The binder covers an extended stretch at the start of the target chain, a second strand, and a neighboring hydrophobic patch formed largely by helices. The target is orotidine 5'-phosphate decarboxylase from Gammaproteobacteria, and the binder is a 67-residue minibinder. All structures and outcomes here come from computed predictions of the interface, with no affinity measured.

Target sequence: MKTKKVHSILHNVIDPSSCRLKIGKEMFTRFGPQFVTQLQQQGFDIFLDLKFHDIPNTVARAVAAAADLGVWMVNVHASGGSRMMRAAKESLSSFGKEAPLLTAVTVLTSMDQSDLH

Starting binder: DDIEIPEEVANNALLMLRMPLPDGDPNVFVAYRDKDGKTRIRVYRVDEQGNPTLIYGASGEFAVLPK

Backbone model:
């Protein structure tokens, strides 16, 4: 097996100023918040793509935890409803300009049409 | 120190990090572009002799998003 040395993350073709990194559920579960903060320390903005979907208070607390990490963007499922999405948005009110972007994934982008009524 | 990873992964790398993972072992994280243009990840644990062992690989859970 042929090998190559590892020296620095900044020797790769991607530049932190030109892109952002998306991290999903499996990677976050395996590698945790430390992985996220290490990438941010290298200059990358992080989209934490966990698609929170739970009762309103639980989602609000999860979104606030993502904000504490300093991520660029976090998302929820729109199918969780207006109370959940409002709670998520309100949880960010204390972060000011440092708050992450909050987005919602719609049912049509994440589900087969047959899974709807 | 140099550590050894497969040439295909290294030659197509988008991002490489040397960092401790939650288990505390020295590890190398690599995001690379495969032959189909998809972004894949590989995480290697490196032993005292610099030999890598693949401990994790996935696609779709990590992406590079151009600004």
């Amino acid at each position: 097996m042929k090998t190559k040395k590892v020296h620095s993350i900044l020797h790769n073709v991607i530049d932190p100023s030109s892109c952002r990194l998306k991290i999903g559920k499996e990677m976050f579960t395996r590698f945790g918040p430390q992985f996220v903060t290490q990438l941010q320390q290298q200059g990358f903005d992080i989209f934490l793509d966990l698609k929170f979907h739970d009762i309103p208070n639980t989602v609000a607390r999860a979104v606030a935890a993502a904000a504490d990490l300093g991520v660029w963007m976090v998302n929820v499922h729109a199918s969780g409803g207006s109370r959940m999405m409002r709670a998520a948005k309100e949880s960010l009110s204390s972060f000011g300009k440092e708050a992450p972007l909050l987005t919602a994934v719609t049912v049509l982008t994440s589900m087969d049409q047959s899974d709807l009524h | 120190d140099d550590i050894e990873i497969p040439e295909e992964v290294a030659n197509n790398a988008l991002l490489m990090l040397r960092m401790p993972l939650p288990d505390g072992d020295p590890n190398v994280f690599v995001a690379y572009r495969d032959k189909d243009g998809k972004t894949r990840i590989r995480v290697y644990r490196v032993d005292e002799q610099g030999n890598p062992t693949l401990i994790y690989g996935a696609s779709g859970e990590f992406a590079v998003l151009p600004k």

Each mutant is made from the best design so far and compared with it. Changes always refer to binder positions.

## Mutant 1: I5F+L21F+Y56F+F62Y

Ile5, in the binder's first strand, pairs with target Lys4 and touches Val6, while binder Leu21 meets target Phe31. Tyr56 hydrogen-bonds to target Glu26, and Phe62 rests on target Leu21, Ile23 and Met27. Computed binding goes down sharply. Phe5 keeps the old contacts, but Phe21 only grazes its partner, Phe56 loses the hydrogen bond, and Tyr62 leaves its hydrophobic site. Burying a hydroxyl there may be costly, though no change is isolated.

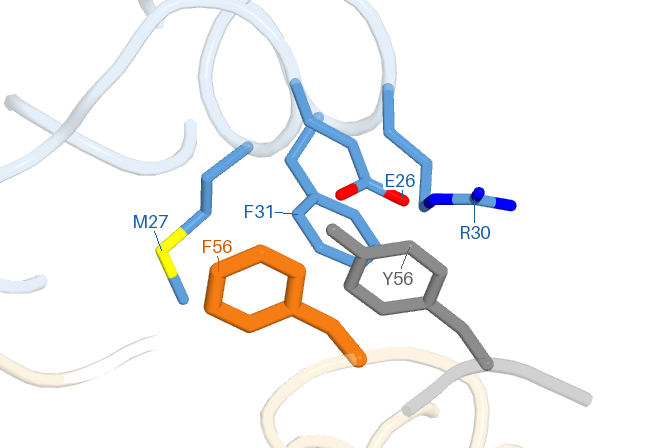
Y56F with target Glu26, Met27, Arg30 and Phe31, showing the old side chain in gray, the new in orange and the target in blue. Only one of the repeated predictions is pictured each time, with dashes for its possible hydrogen bonds; a bond that most other predictions lack is treated as absent in the text.

## Mutant 2: E61Y

Glu61, in a binder loop, hydrogen-bonds to the backbone of target Gly24, Lys25 and Glu26. With tyrosine, computed binding goes down. The ring only brushes this region and the bonds disappear, probably because it cannot replace a carboxylate accepting hydrogen bonds at the start of a helix.

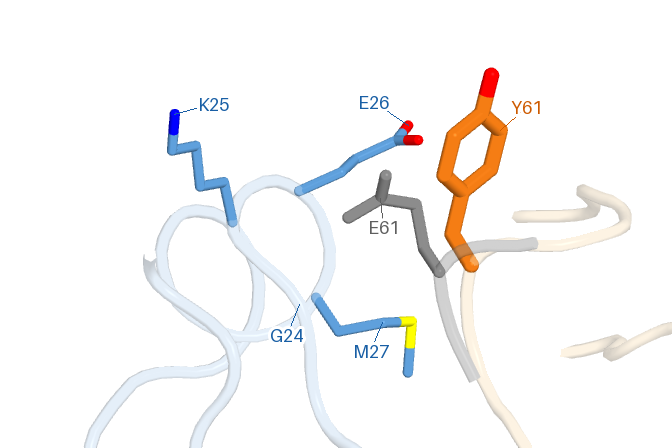
E61Y beside target Gly24, Lys25, Glu26 and Met27.

## Mutant 3: M16V

Met16, in the binder's second strand, touches target Val6. Computed binding holds about level, and the change is not kept. Valine merely skims target Leu10 and His11, suggesting that the methionine contact contributes little.

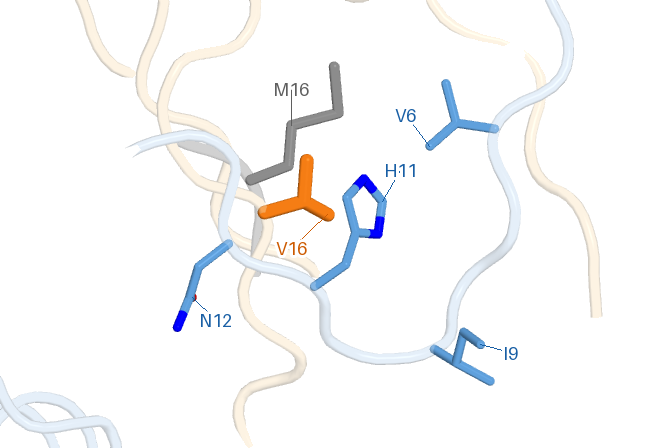
M16V with target Val6, Ile9, His11 and Asn12.

## Mutant 4: I3D+M16Y+Y56V+L65E

Binder Ile3 and Met16 both touch target Val6. Tyr56 lies across target Glu26, Met27, Arg30 and Phe31, and Leu65 against target Arg20, Lys22 and Phe47. Together, the changes send computed binding down. Tyr16 reaches target Ile9 and Leu10, and Glu65 forms a salt bridge with target Lys22. However, Asp3 has no lasting contact, Val56 loses Glu26 and Met27, and Glu65 loses Phe47. The lost packing may outweigh the gains.

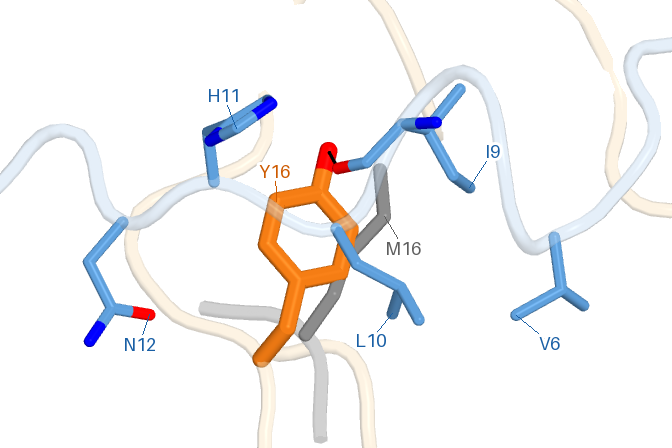
M16Y with target Val6, Ile9, Leu10, His11 and Asn12.

## Mutant 5: A10E

Ala10, in the binder's helix, sits against target Lys4. Computed binding goes down. Glu10 makes a salt bridge with that lysine and reaches target Val6, but binder Ile3, Leu17 and Phe62 each lose a hydrophobic contact. The longer side chain may shift the binder more than an ion pair can repay.

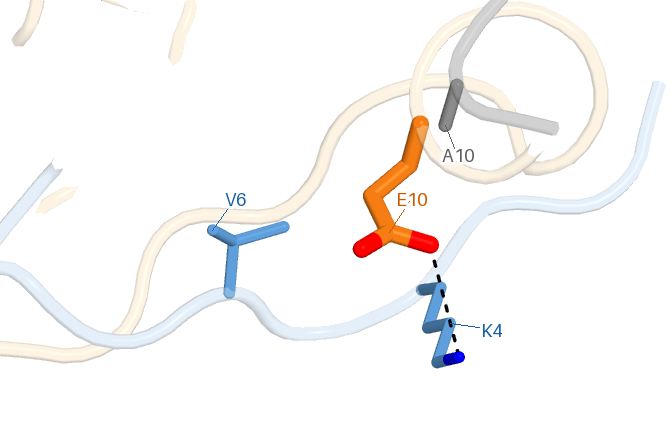
A10E next to target Lys4 and Val6.

## Mutant 6: I3Q+L14W+M16I+F62M

Binder Ile3 and Met16 contact target Val6, Leu14 meets target Ile14, and Phe62 occupies the site around target Leu21. This combination takes computed binding down. Gln3 pairs with the Val6 backbone, Trp14 adds target Leu21, and Ile16 moves to target Ile9. Met62 stays in the hydrophobic site, trading Met27 for Phe35 and Leu39. Binder Glu61 loosens its hold, but the contacts single out no cause.

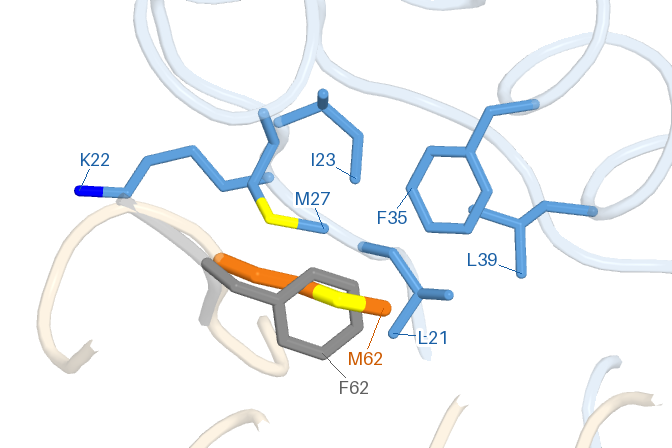
F62M among target Leu21, Lys22, Ile23, Met27, Phe35 and Leu39.

## Mutant 7: D2S+E4D+P6F+N11D

Near the binder's N-terminus, Asp2 touches target Lys5, Glu4 hydrogen-bonds to target Thr3, Pro6 rests on target Met1, and Asn11 grazes target Lys4. Computed binding goes down. None of the replacements holds a stable contact, and binder Ile5 loses its backbone bond to Lys4. The first strand appears to peel away.

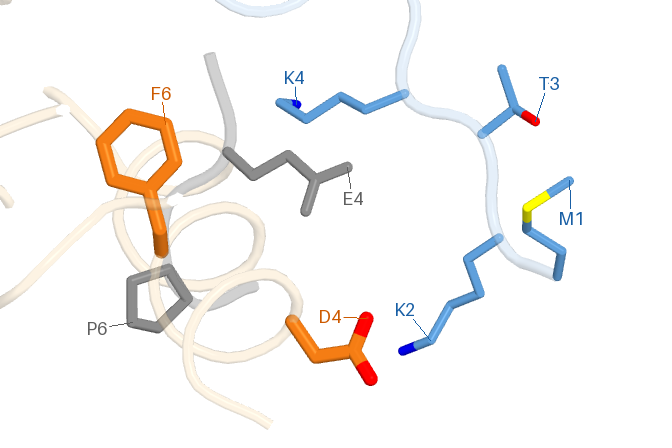
P6F and E4D with target Met1, Lys2, Thr3 and Lys4.

## Mutant 8: A58S

Ala58, in the binder's fifth strand, makes only glancing contact with target Glu26. Computed binding is essentially unchanged, so alanine stays. Serine is just as peripheral, and its hydroxyl finds no partner on the target.

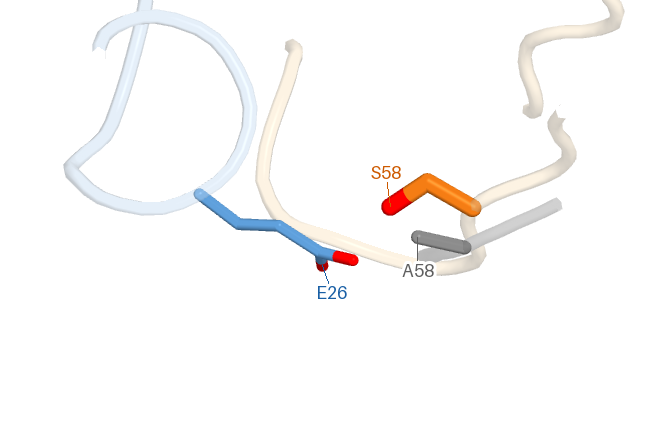
A58S near target Glu26.

## Mutant 9: A63L

Ala63, in the binder's sixth strand, pairs backbones with target Lys22 and lies against it. Leucine brings computed binding down. The pairing survives, but binder Glu61 loses its bonds to the target Lys25 and Glu26 backbone. Extra bulk may displace the adjoining loop.

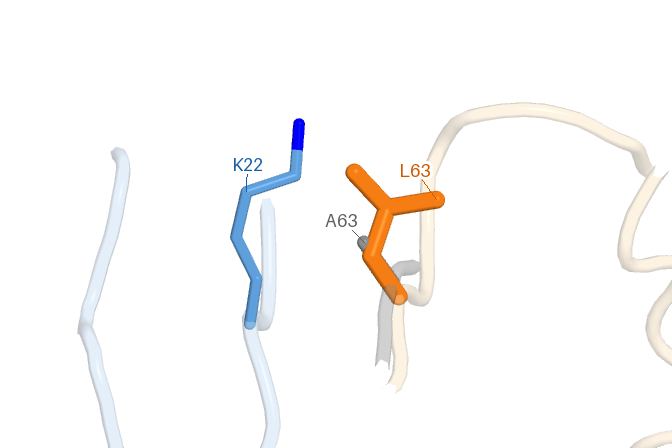
A63L beside target Lys22.

## Mutant 10: F62Q

Phe62, in the same strand, nestles against target Leu21, Ile23 and Met27. Computed binding goes down steeply. Glutamine only brushes target Lys22, and the pose shifts, breaking the bonds from binder Tyr56 to target Glu26 and from binder Glu61 to target Gly24. This lone change suggests that the site needs a nonpolar occupant, consistent with tyrosine leaving it and methionine staying.

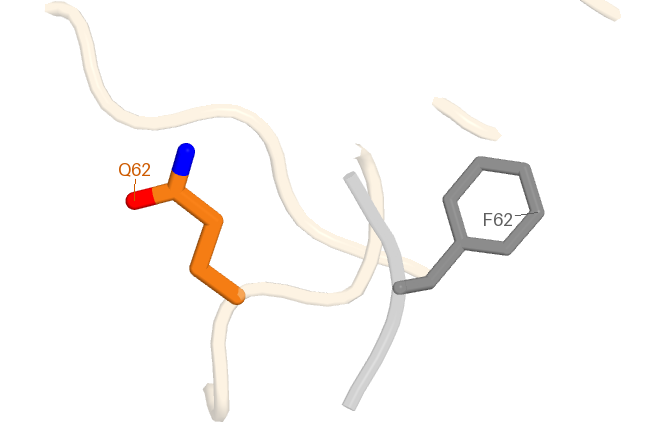
F62Q, with the old binder laid onto the new pose and no target residue close enough to draw.

## Mutant 11: D1S+I3V+P26S+G60K

At the binder's tip, Asp1 grazes target Val6 and Ile3 leans on it. Pro26, in the third strand, has no lasting target contact, while loop residue Gly60 skims target Lys22. Computed binding goes up markedly, and this becomes the best design so far. Ser1 and Val3 form backbone hydrogen bonds with target Ser8 and Val6, respectively, while Ser26 and Lys60 add no contacts. Elsewhere, binder Leu15 gains target Leu21, and Leu17 gains target Phe35 and Gln38. Longer strand pairing is a plausible reason, but the four changes share the credit.

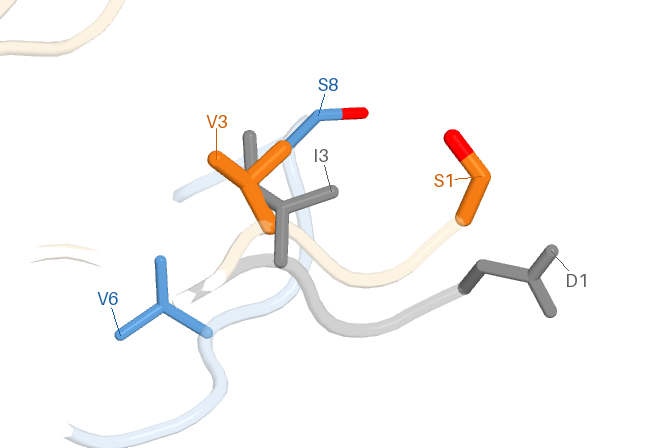
I3V and D1S with target Val6 and Ser8.

## Mutant 12: G57D

Gly57, in the binder's fifth strand, has no persistent contact with the target. Computed binding goes up, and the change is carried forward. Asp57 makes no such contact either, though binder Leu15 and Val64 now reach target Ile14 and Val64 leaves target Leu21. Replacing a flexible glycine may steady the sheet, but the contacts give no direct explanation.

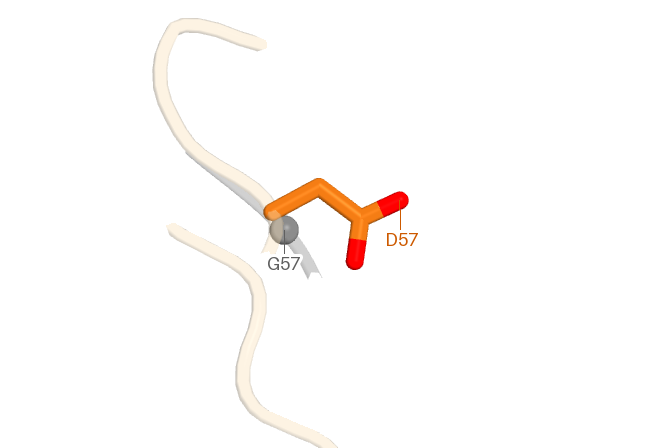
G57D, with no target residue close enough to draw.

## Mutant 13: S1E+E4V+A13V+E61Q

Binder Ser1 bonds to target Ser8, Glu4 touches target Lys5, and Ala13 grazes target Val13. Glu61 grips the backbone from target Gly24 to Met27, close to the like charge of Glu26. There is no clear movement in computed binding, and the changes are set aside. Glu1 preserves the backbone bonds, Val4 adds target Thr3, and Val13 remains marginal. Gln61 keeps the hydrogen bonds, suggesting that accepting them matters more than carrying a charge.

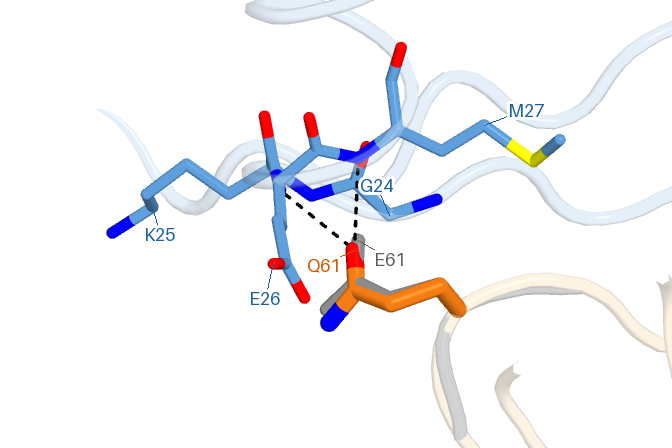
E61Q with target Gly24, Lys25, Glu26 and Met27.

## Mutant 14: A63Y

Binder Ala63 still pairs with and touches target Lys22. With tyrosine here, computed binding goes down. Those contacts persist and binder Phe62 gains others, but Glu61 loses its bond to the target Met27 backbone and Leu15 loses target Ile14. As with leucine, a larger side chain seems to disturb the neighboring loop.

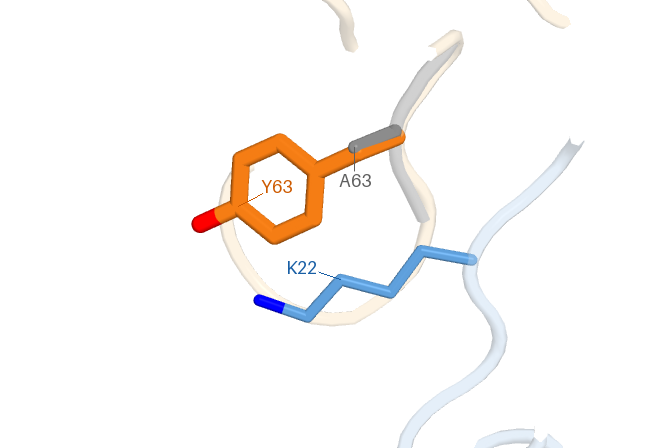
A63Y beside target Lys22.

## Mutant 15: A13V

Ala13, in a binder loop, lies at the fringe of target Val13. Computed binding stays about where it was, and alanine is retained. Valine makes equally faint contact, so the position probably offers little to pack against.

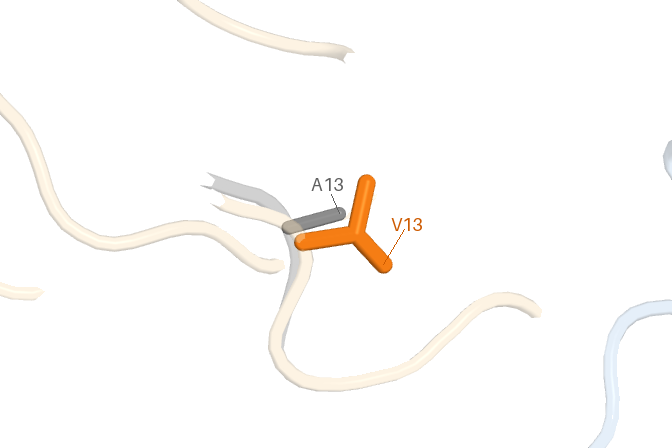
A13V, with no target residue close enough to draw.

## Mutant 16: N27E

Asn27, in the binder's third strand, lightly brushes target Phe31. Computed binding goes down. Glutamate presses closer to the ring, which may place a charge against a nonpolar surface with no partner to offset it.

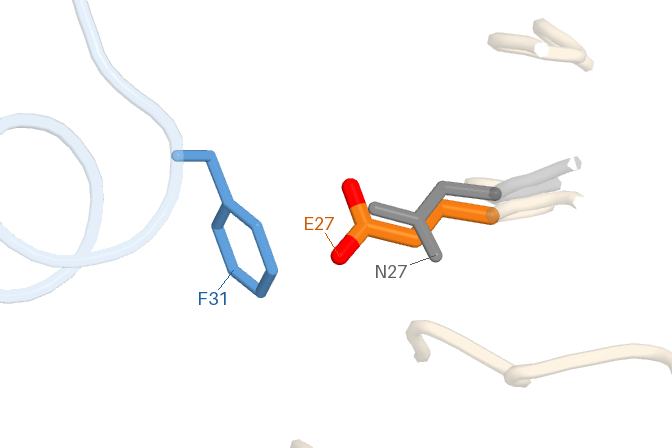
N27E next to target Phe31.

## Mutant 17: E4L+E7L+L15V+V43T

Binder Glu4 touches target Lys5, and Glu7 pairs with target Lys2. Leu15 contacts target Asn12, Ile14, Leu21 and Phe44, while Val43 meets target Phe31. Computed binding goes down a long way. Most of these contacts survive, although Val15 loses Asn12, and binder Glu61 and Phe62 lose target Met27. Removing two acids near lysines, shortening a leucine and putting a hydroxyl by Phe31 could each contribute.

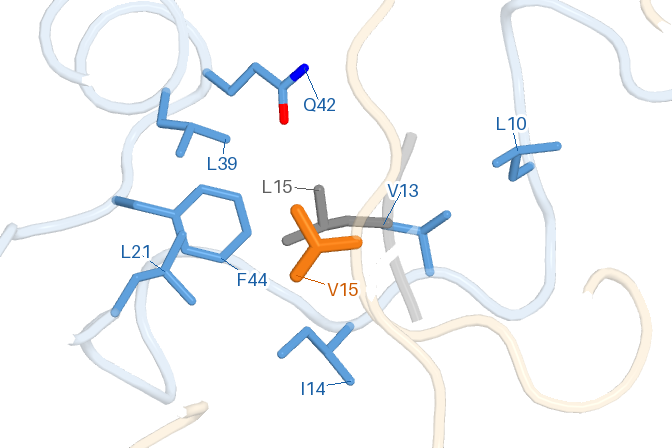
L15V with target Leu10, Val13, Ile14, Leu21, Leu39, Gln42 and Phe44.

## What the predictions favor

The best design overall is mutant 12, carrying D1S+I3V+P26S+G57D+G60K. Its computed binding is far above that of the start, with a confidently predicted interface.

Final binder: SDVEIPEEVANNALLMLRMPLPDGDSNVFVAYRDKDGKTRIRVYRVDEQGNPTLIYDASKEFAVLPK

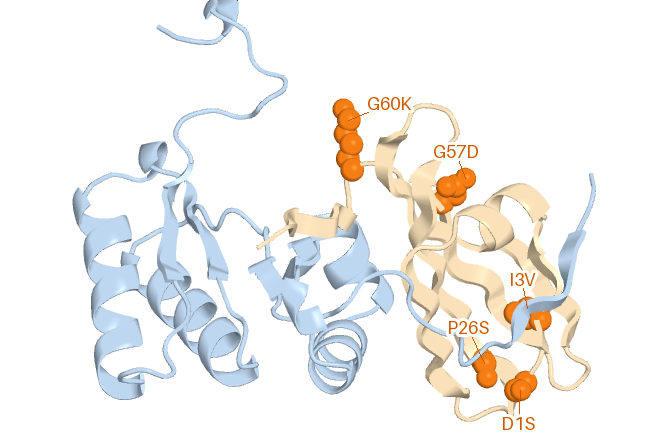
The final complex, with the target pale blue, the binder pale orange and side chains that differ from the start as orange spheres.

The predictions favor backbone pairing along two target segments. Binder positions 1, 3, 5 and 7 pair with target Ser8, Val6, Lys4 and Lys2, while positions 63, 65 and 67 pair with target Lys22, Arg20 and Ser18.

Between these, the target favors nonpolar side chains. Binder Phe62 has the clearest support, sitting against target Leu21, Met27 and Phe35. Binder Leu15, Leu17, Phe29 and Val43 cover more of the patch, though none is tested alone. At its edge, position 61 suits a hydrogen-bond acceptor such as glutamate or glutamine, and binder Tyr56 both packs and bonds to target Glu26.

Alanine is preferred at binder positions 10 and 63, and aspartate over glycine at 57, while 13, 16 and 58 tolerate the modest swaps tried. The predictions argue against a polar residue at 62, tyrosine at 61, bulk at 63 and glutamate at 10 or 27, even when such a change adds a contact of its own.